Q: What surface of the target, a Rhodococcus polyketide cyclase/dehydrase, does this antibody Fv cover?

Target: MARITGEVLIDAAITEVFDTVADERNEPRYNPRIVRAEMLTHEPVGAGSRFVAEPKGLGARGRMVLEMVEYQRPHRLHNVICSSYAHAHGTLTFAETGGGTRLRWDWAMRLVGPMRVLTPVLVFVGPRWERRNWVDLKNYLEGPSR

Starting heavy (HC) and light (LC) variable domains: VH: QVQLQESGAELVRPGASVKLSCKASGYTSDYGYSNWVKQRPGQGLEWIGNISSYSGSTNYNQKFKDKATLTVDKSSNTAYIQLSSPTSEDSAVYYCTRFLRGRIYWGQGTTLTVSA VL: DIQLTQSPALMSASPGEKVTMTCSASSSTNRIYWYQQKPRSSPKPWIYLASNLASGVPARFSGSGSGTSYSLTISSMEAEDAATYYCQQRSFSTSTFGGGTKLELK

A: It covers the strand-to-helix stretch from L9 to D19, the neighboring R73 to H75, the turn from E96 to G100, and the C-terminal end around E142 and P144. Antibody residues carry HC or LC and are numbered sequentially along each chain; unprefixed residues are the target's. All structures and binding outcomes here are computed, not measured. Each variant is compared with the template, the best design so far.

Q: HC D30, in CDR-H1, forms a salt bridge with R73, rests on T15 and makes a backbone hydrogen bond to it. What does HC D30→T do?

A: Predicted binding is weaker. Threonine holds no steady contact, and neighboring HC Y31 loses E16 and D19. Removing the charge that pairs with R73 probably loosens the loop.

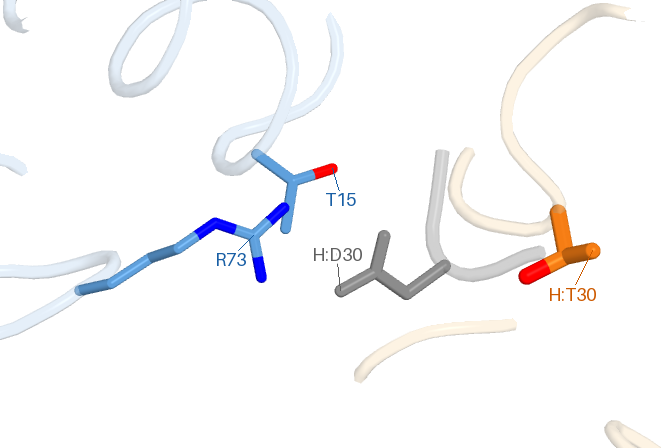
HC D30→T beside T15 and R73, with the old side chain gray, the new one orange and target residues blue. In every panel, a dashed line is a polar contact in that particular model; the description keeps to bonds found in a majority of the models.

Q: HC Y33 lies on G98 and G99, hydrogen-bonding to the G98 backbone, while HC G102 grazes L141 to P144. What about HC Y33→K with HC G102→N?

A: The calculation strongly disfavors the pair and finds no reliable binding arrangement. Losing the ring or crowding CDR-H3 could each be responsible.

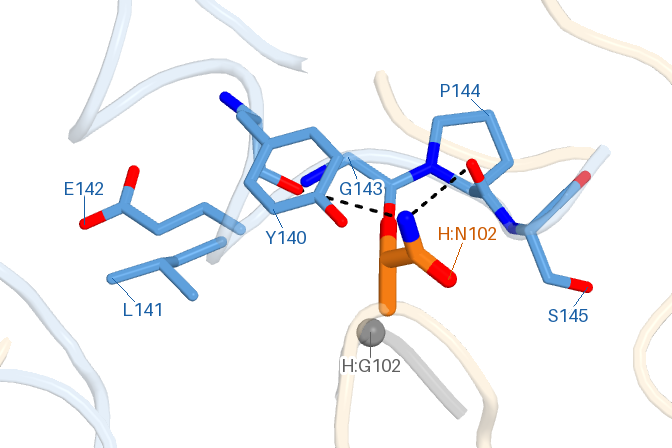
HC G102→N beside target residues Y140 to S145.

Q: HC G32 just reaches A13, and LC L49 in CDR-L2 rests against E142. How do HC G32→E and LC L49→P fare?

A: Predicted binding is much weaker, and the complex cannot be placed with confidence. Glutamate may not fit the glycine's space, or proline may distort CDR-L2.

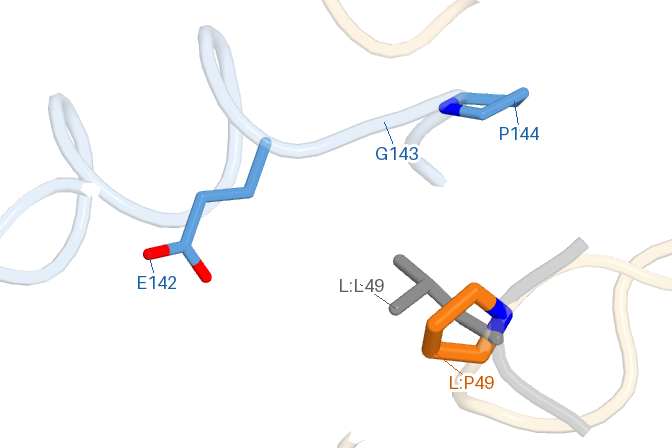
LC L49→P near E142, G143 and P144.

Q: Suppose HC Y33→E, on the glycine turn, comes with HC R101→T, whose arginine makes a backbone hydrogen bond to E16?

A: This variant is heavily disfavored by the calculation, with no dependable pose. Both substitutions shift the charge negative against an acidic surface, a plausible but unproven cause.

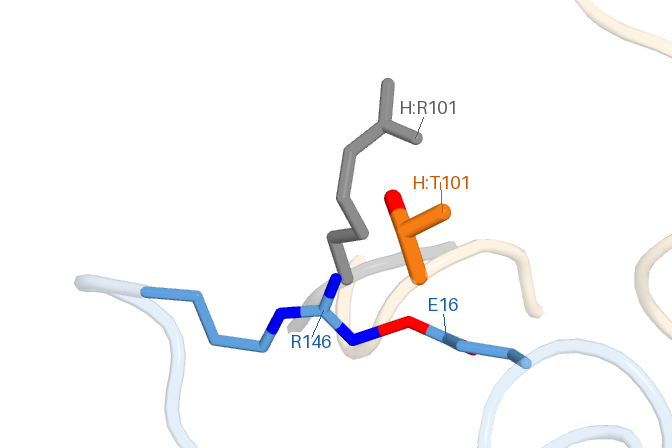
HC R101→T with E16 and R146.

Q: HC Y31 contacts T15, E16 and D19, hydrogen-bonding to the last; HC S34 has no steady contact. What follows from HC Y31→K and HC S34→A?

A: Predicted binding is stronger, and this becomes the template. The lysine makes a backbone hydrogen bond to T15 as HC D30 loses its own, while the alanine stays out of contact. HC R101 and LC F92 gain backbone hydrogen bonds to R146 and G98, though HC Y54 loses T15 and HC R103 its bond to S145. Positive charge near E16 and D19 may help, but neither substitution can be credited alone.

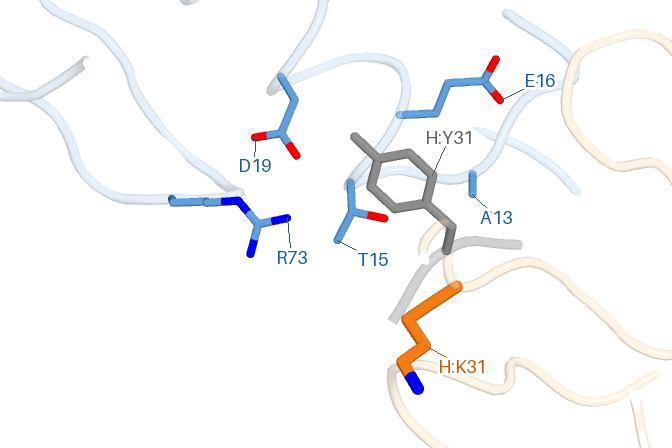
HC Y31→K among A13, T15, E16, D19 and R73.

Q: And HC Y33→R by itself, replacing the ring over G98 and G99?

A: Predicted binding is far weaker. Arginine keeps the hydrogen bond to G98 but packs only on G99, and LC F92 loses T97 and its bond to G98. Glycines expose flat backbone, which a ring probably covers better than a flexible, charged chain.

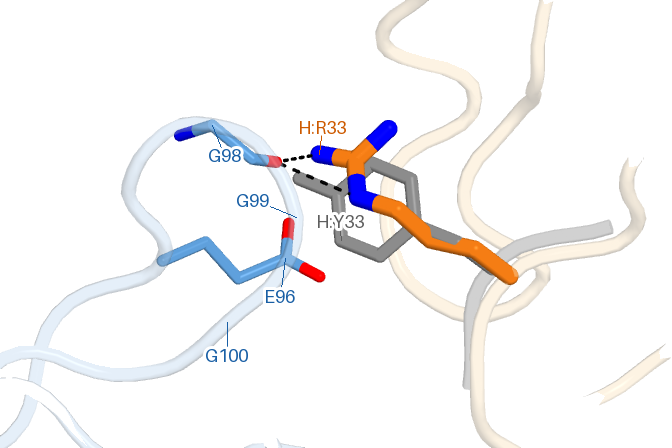
HC Y33→R against E96, G98, G99 and G100.

Q: LC S91, in CDR-L3, has no lasting target contact. What happens with LC S91→G?

A: The calculation favors it, so it joins the template. Glycine only brushes G98, but adjacent LC F92 gains a backbone hydrogen bond to T97. Extra backbone freedom may let the loop settle against the turn.

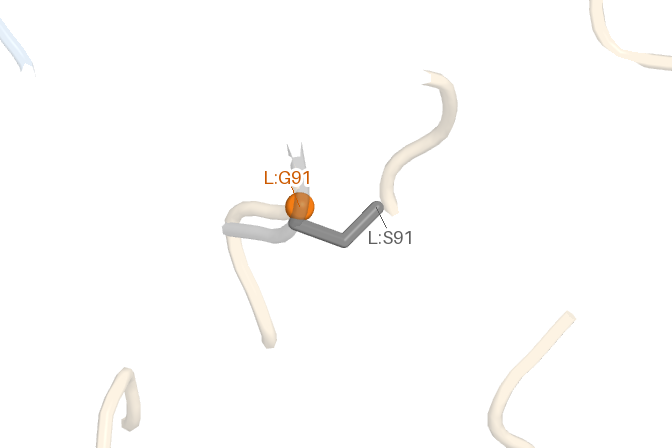
LC S91→G, with no target residue close enough to be drawn.

Q: HC Y33 now packs on E96, G98 and G99, and LC A50 has no steady contact. What of HC Y33→H plus LC A50→G?

A: Together they are disfavored by the calculation. Histidine still covers both glycines and hydrogen-bonds to G98, but no longer packs on E96. LC F92 trades its bond to T97 for one to G99. The smaller ring may fill the site less well, although LC G50, still out of contact, could contribute.

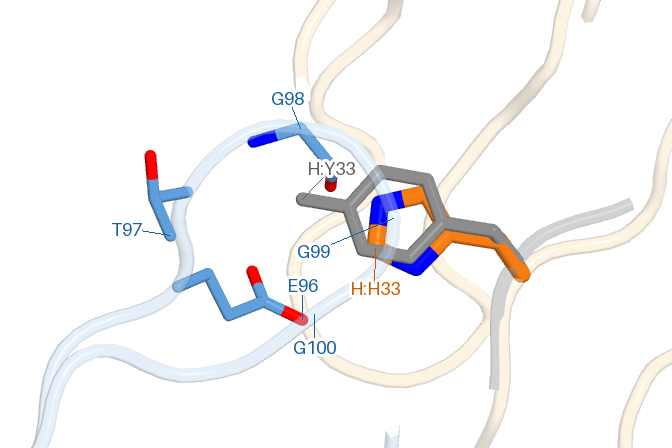
HC Y33→H beside target residues E96 to G100.

Q: HC F99, in CDR-H3, currently leans on D11, and LC N52 skims P144. How do HC F99→R and LC N52→K compare?

A: Predicted binding is stronger, and both are carried forward. The arginine packs on D11 and E142, forming a salt bridge with D11 and a hydrogen bond to the E142 backbone. The lysine has no steady partner. A cation between two acidic residues is the likely explanation, though the substitutions are not separated.

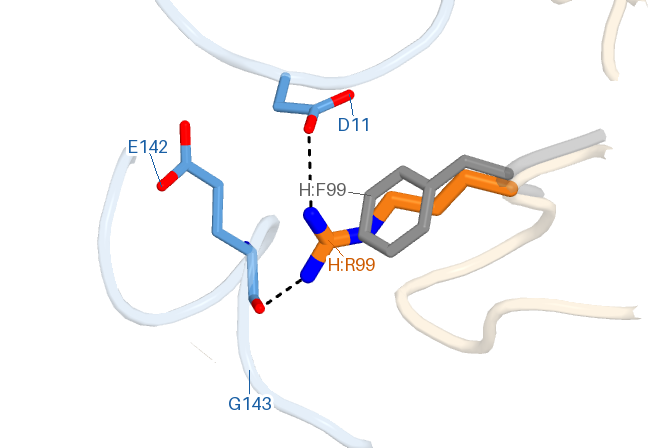
HC F99→R with D11, E142 and G143.

Q: HC R101 now makes a backbone hydrogen bond to S145. What does HC R101→K change?

A: Predicted binding is about the same, and the template stays. Lysine only grazes E16 and lacks the S145 bond, suggesting that bond matters little when the charge is kept.

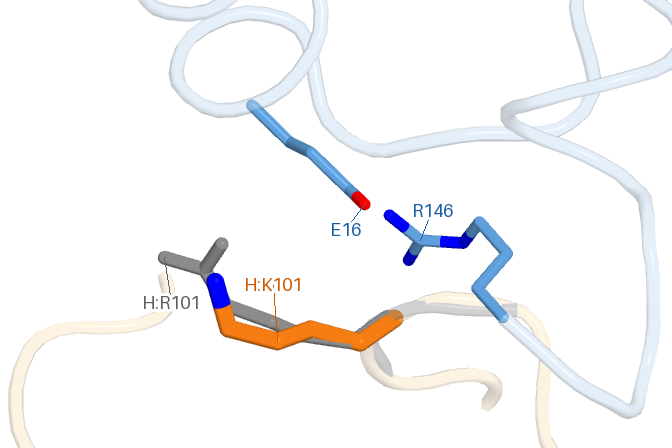
HC R101→K near E16 and R146.

Q: In CDR-H2, HC S52 hydrogen-bonds to E96. What about HC S52→F?

A: It is sharply disfavored by the calculation, and no credible pose emerges. Phenylalanine cannot donate that bond and is probably too bulky here.

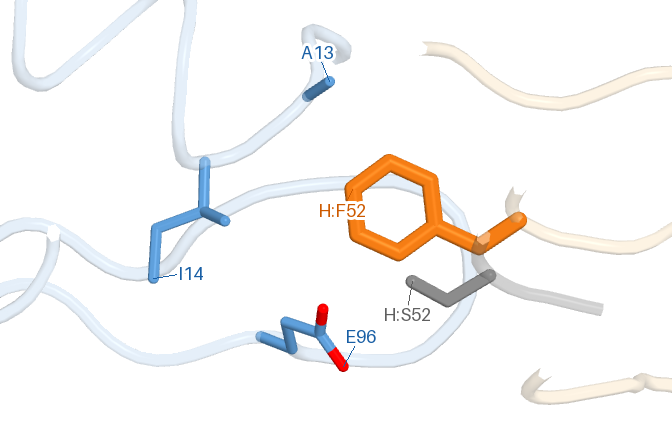
HC S52→F beside A13, I14 and E96.

Q: HC R103 lightly touches P144 and S145. And with HC R103→I?

A: The calculation is essentially indifferent, so arginine stays. Isoleucine just brushes P144; this position seems too peripheral for charge to matter much.

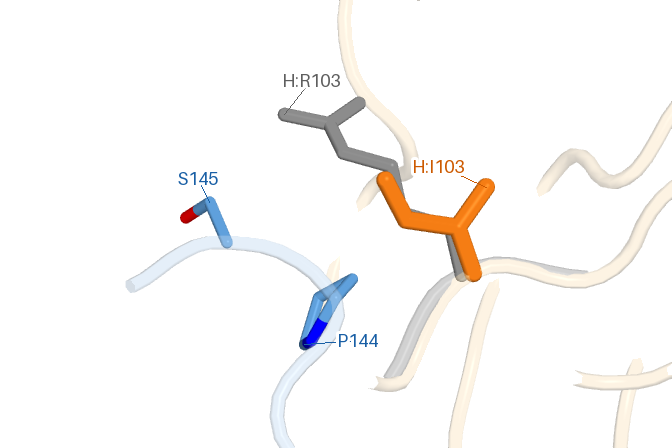
HC R103→I next to P144 and S145.

Q: HC N50 grazes G98 and G99, and LC L49 now only skims E142. What comes of HC N50→S with LC L49→Y?

A: Predicted binding is much weaker. The serine and HC Y33 both gain hydrogen bonds to G98, while the new tyrosine hardly reaches K138 and E142. LC F92 loses G100 and moves its backbone bond from G98 to G99. That shift may be costly, but the contacts do not clearly explain so large a drop.

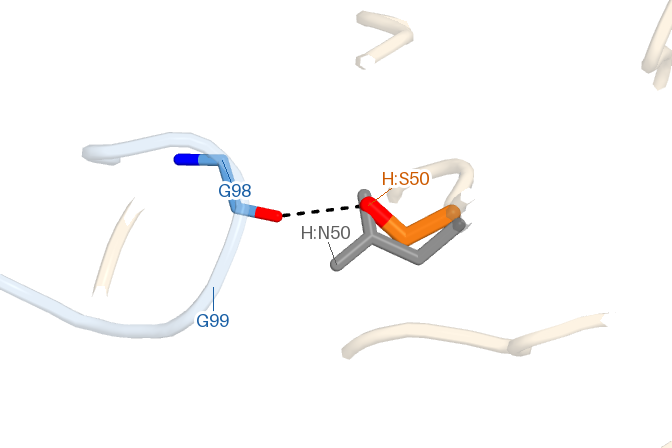
HC N50→S beside G98 and G99.

Q: HC K31 makes its backbone hydrogen bond to T15, and HC G32 sits lightly against A13. What about HC K31→L and HC G32→R?

A: The calculation strongly disfavors them, leaving the docking uncertain. Both variants replacing HC G32 fare badly, hinting at limited room, but each carries a second substitution.

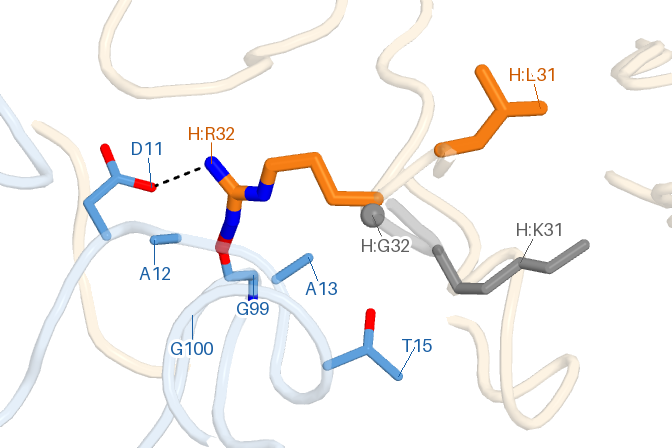
HC G32→R and HC K31→L near D11, A12, A13, T15, G99 and G100.

Q: HC Y33 covers G98 and G99, and the framework residue LC Y48 rests on P144. How does HC Y33→K fare alongside LC Y48→R?

A: Predicted binding is far weaker, without a trustworthy pose. Two rings, on glycines and a proline, give way to flexible cations, and either loss could be decisive.

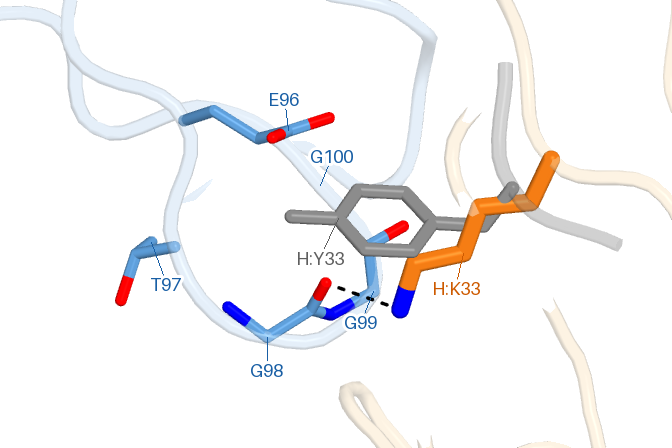
HC Y33→K beside target residues E96 to G100.

Q: What does HC K31→N do, given the lysine's backbone bond to T15?

A: Predicted binding is little changed, and lysine is retained. Asparagine packs on T15 and hydrogen-bonds to it. HC D30 leaves the like-charged E16, but LC F92 loses its bond to T97. These changes may cancel, and positive charge here seems dispensable.

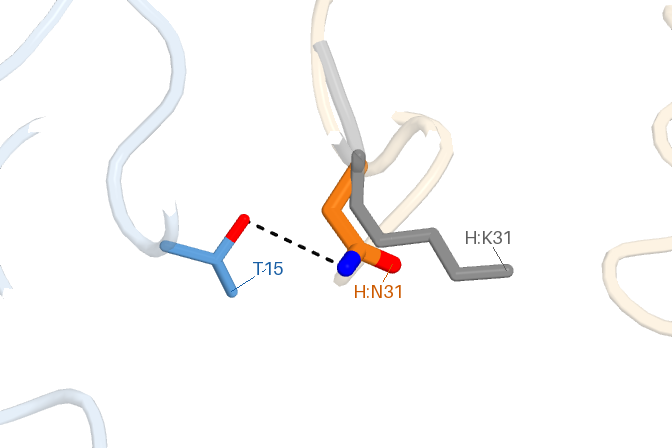
HC K31→N next to T15.

Q: And HC R103→K, where arginine grazes P144 and S145?

A: The calculation shows no real preference, so the template stands. Lysine makes no steady contact, again consistent with a peripheral position.

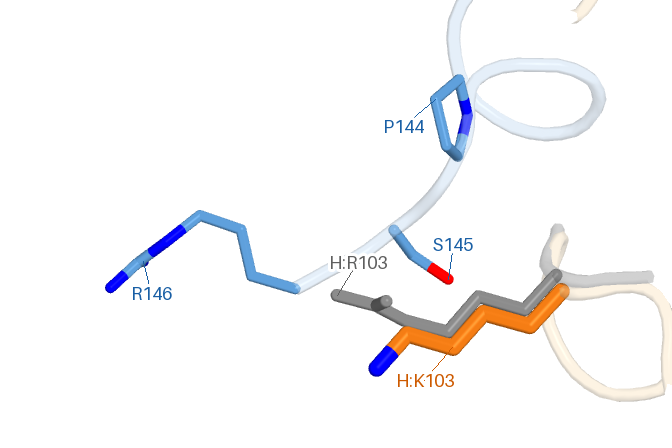
HC R103→K near P144, S145 and R146.

Q: Which design is best overall?

A: The one combining HC Y31→K, HC S34→A, HC F99→R, LC N52→K and LC S91→G. Its predicted binding is far stronger than the starting design's, and its interface is modelled with confidence.

Final sequences: VH: QVQLQESGAELVRPGASVKLSCKASGYTSDKGYANWVKQRPGQGLEWIGNISSYSGSTNYNQKFKDKATLTVDKSSNTAYIQLSSPTSEDSAVYYCTRRLRGRIYWGQGTTLTVSA VL: DIQLTQSPALMSASPGEKVTMTCSASSSTNRIYWYQQKPRSSPKPWIYLASKLASGVPARFSGSGSGTSYSLTISSMEAEDAATYYCQQRGFSTSTFGGGTKLELK

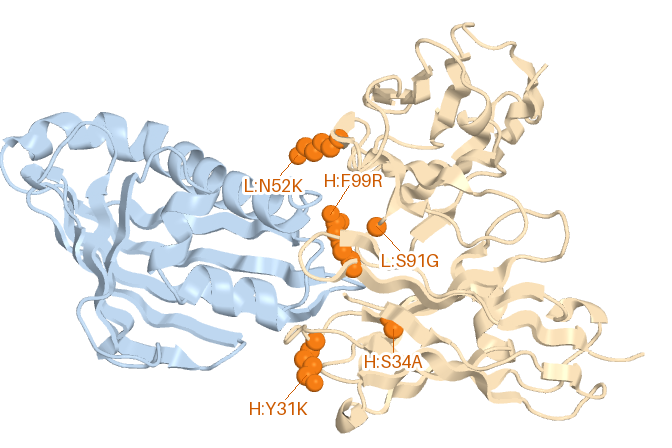
The final complex, with the target pale blue, the antibody pale orange and side chains that differ from the start as orange spheres.

Q: What does this target want from a binder?

A: The predictions favor positive charges around D11 and E142: HC R99, LC R31 and LC R90 all form salt bridges with D11, and LC R31 also pairs with E142. They favor aromatic rings on the glycine turn, tyrosine at HC 33 and phenylalanine at LC 92, with a flexible glycine at LC 91. E96 takes small hydrogen-bond donors, HC S52 and HC S55, while HC Y54 covers I14 and P74 and LC Y48 covers P144.

Aspartate is preferred to threonine at HC 30. HC 31 accepts lysine or asparagine, HC 101 either basic residue, and HC 103 is tolerant. The calculation argues against charged replacements for HC Y33 and bulk at HC 52. Less certainly, since the evidence comes from paired substitutions, it also discourages replacing HC G32 or LC L49.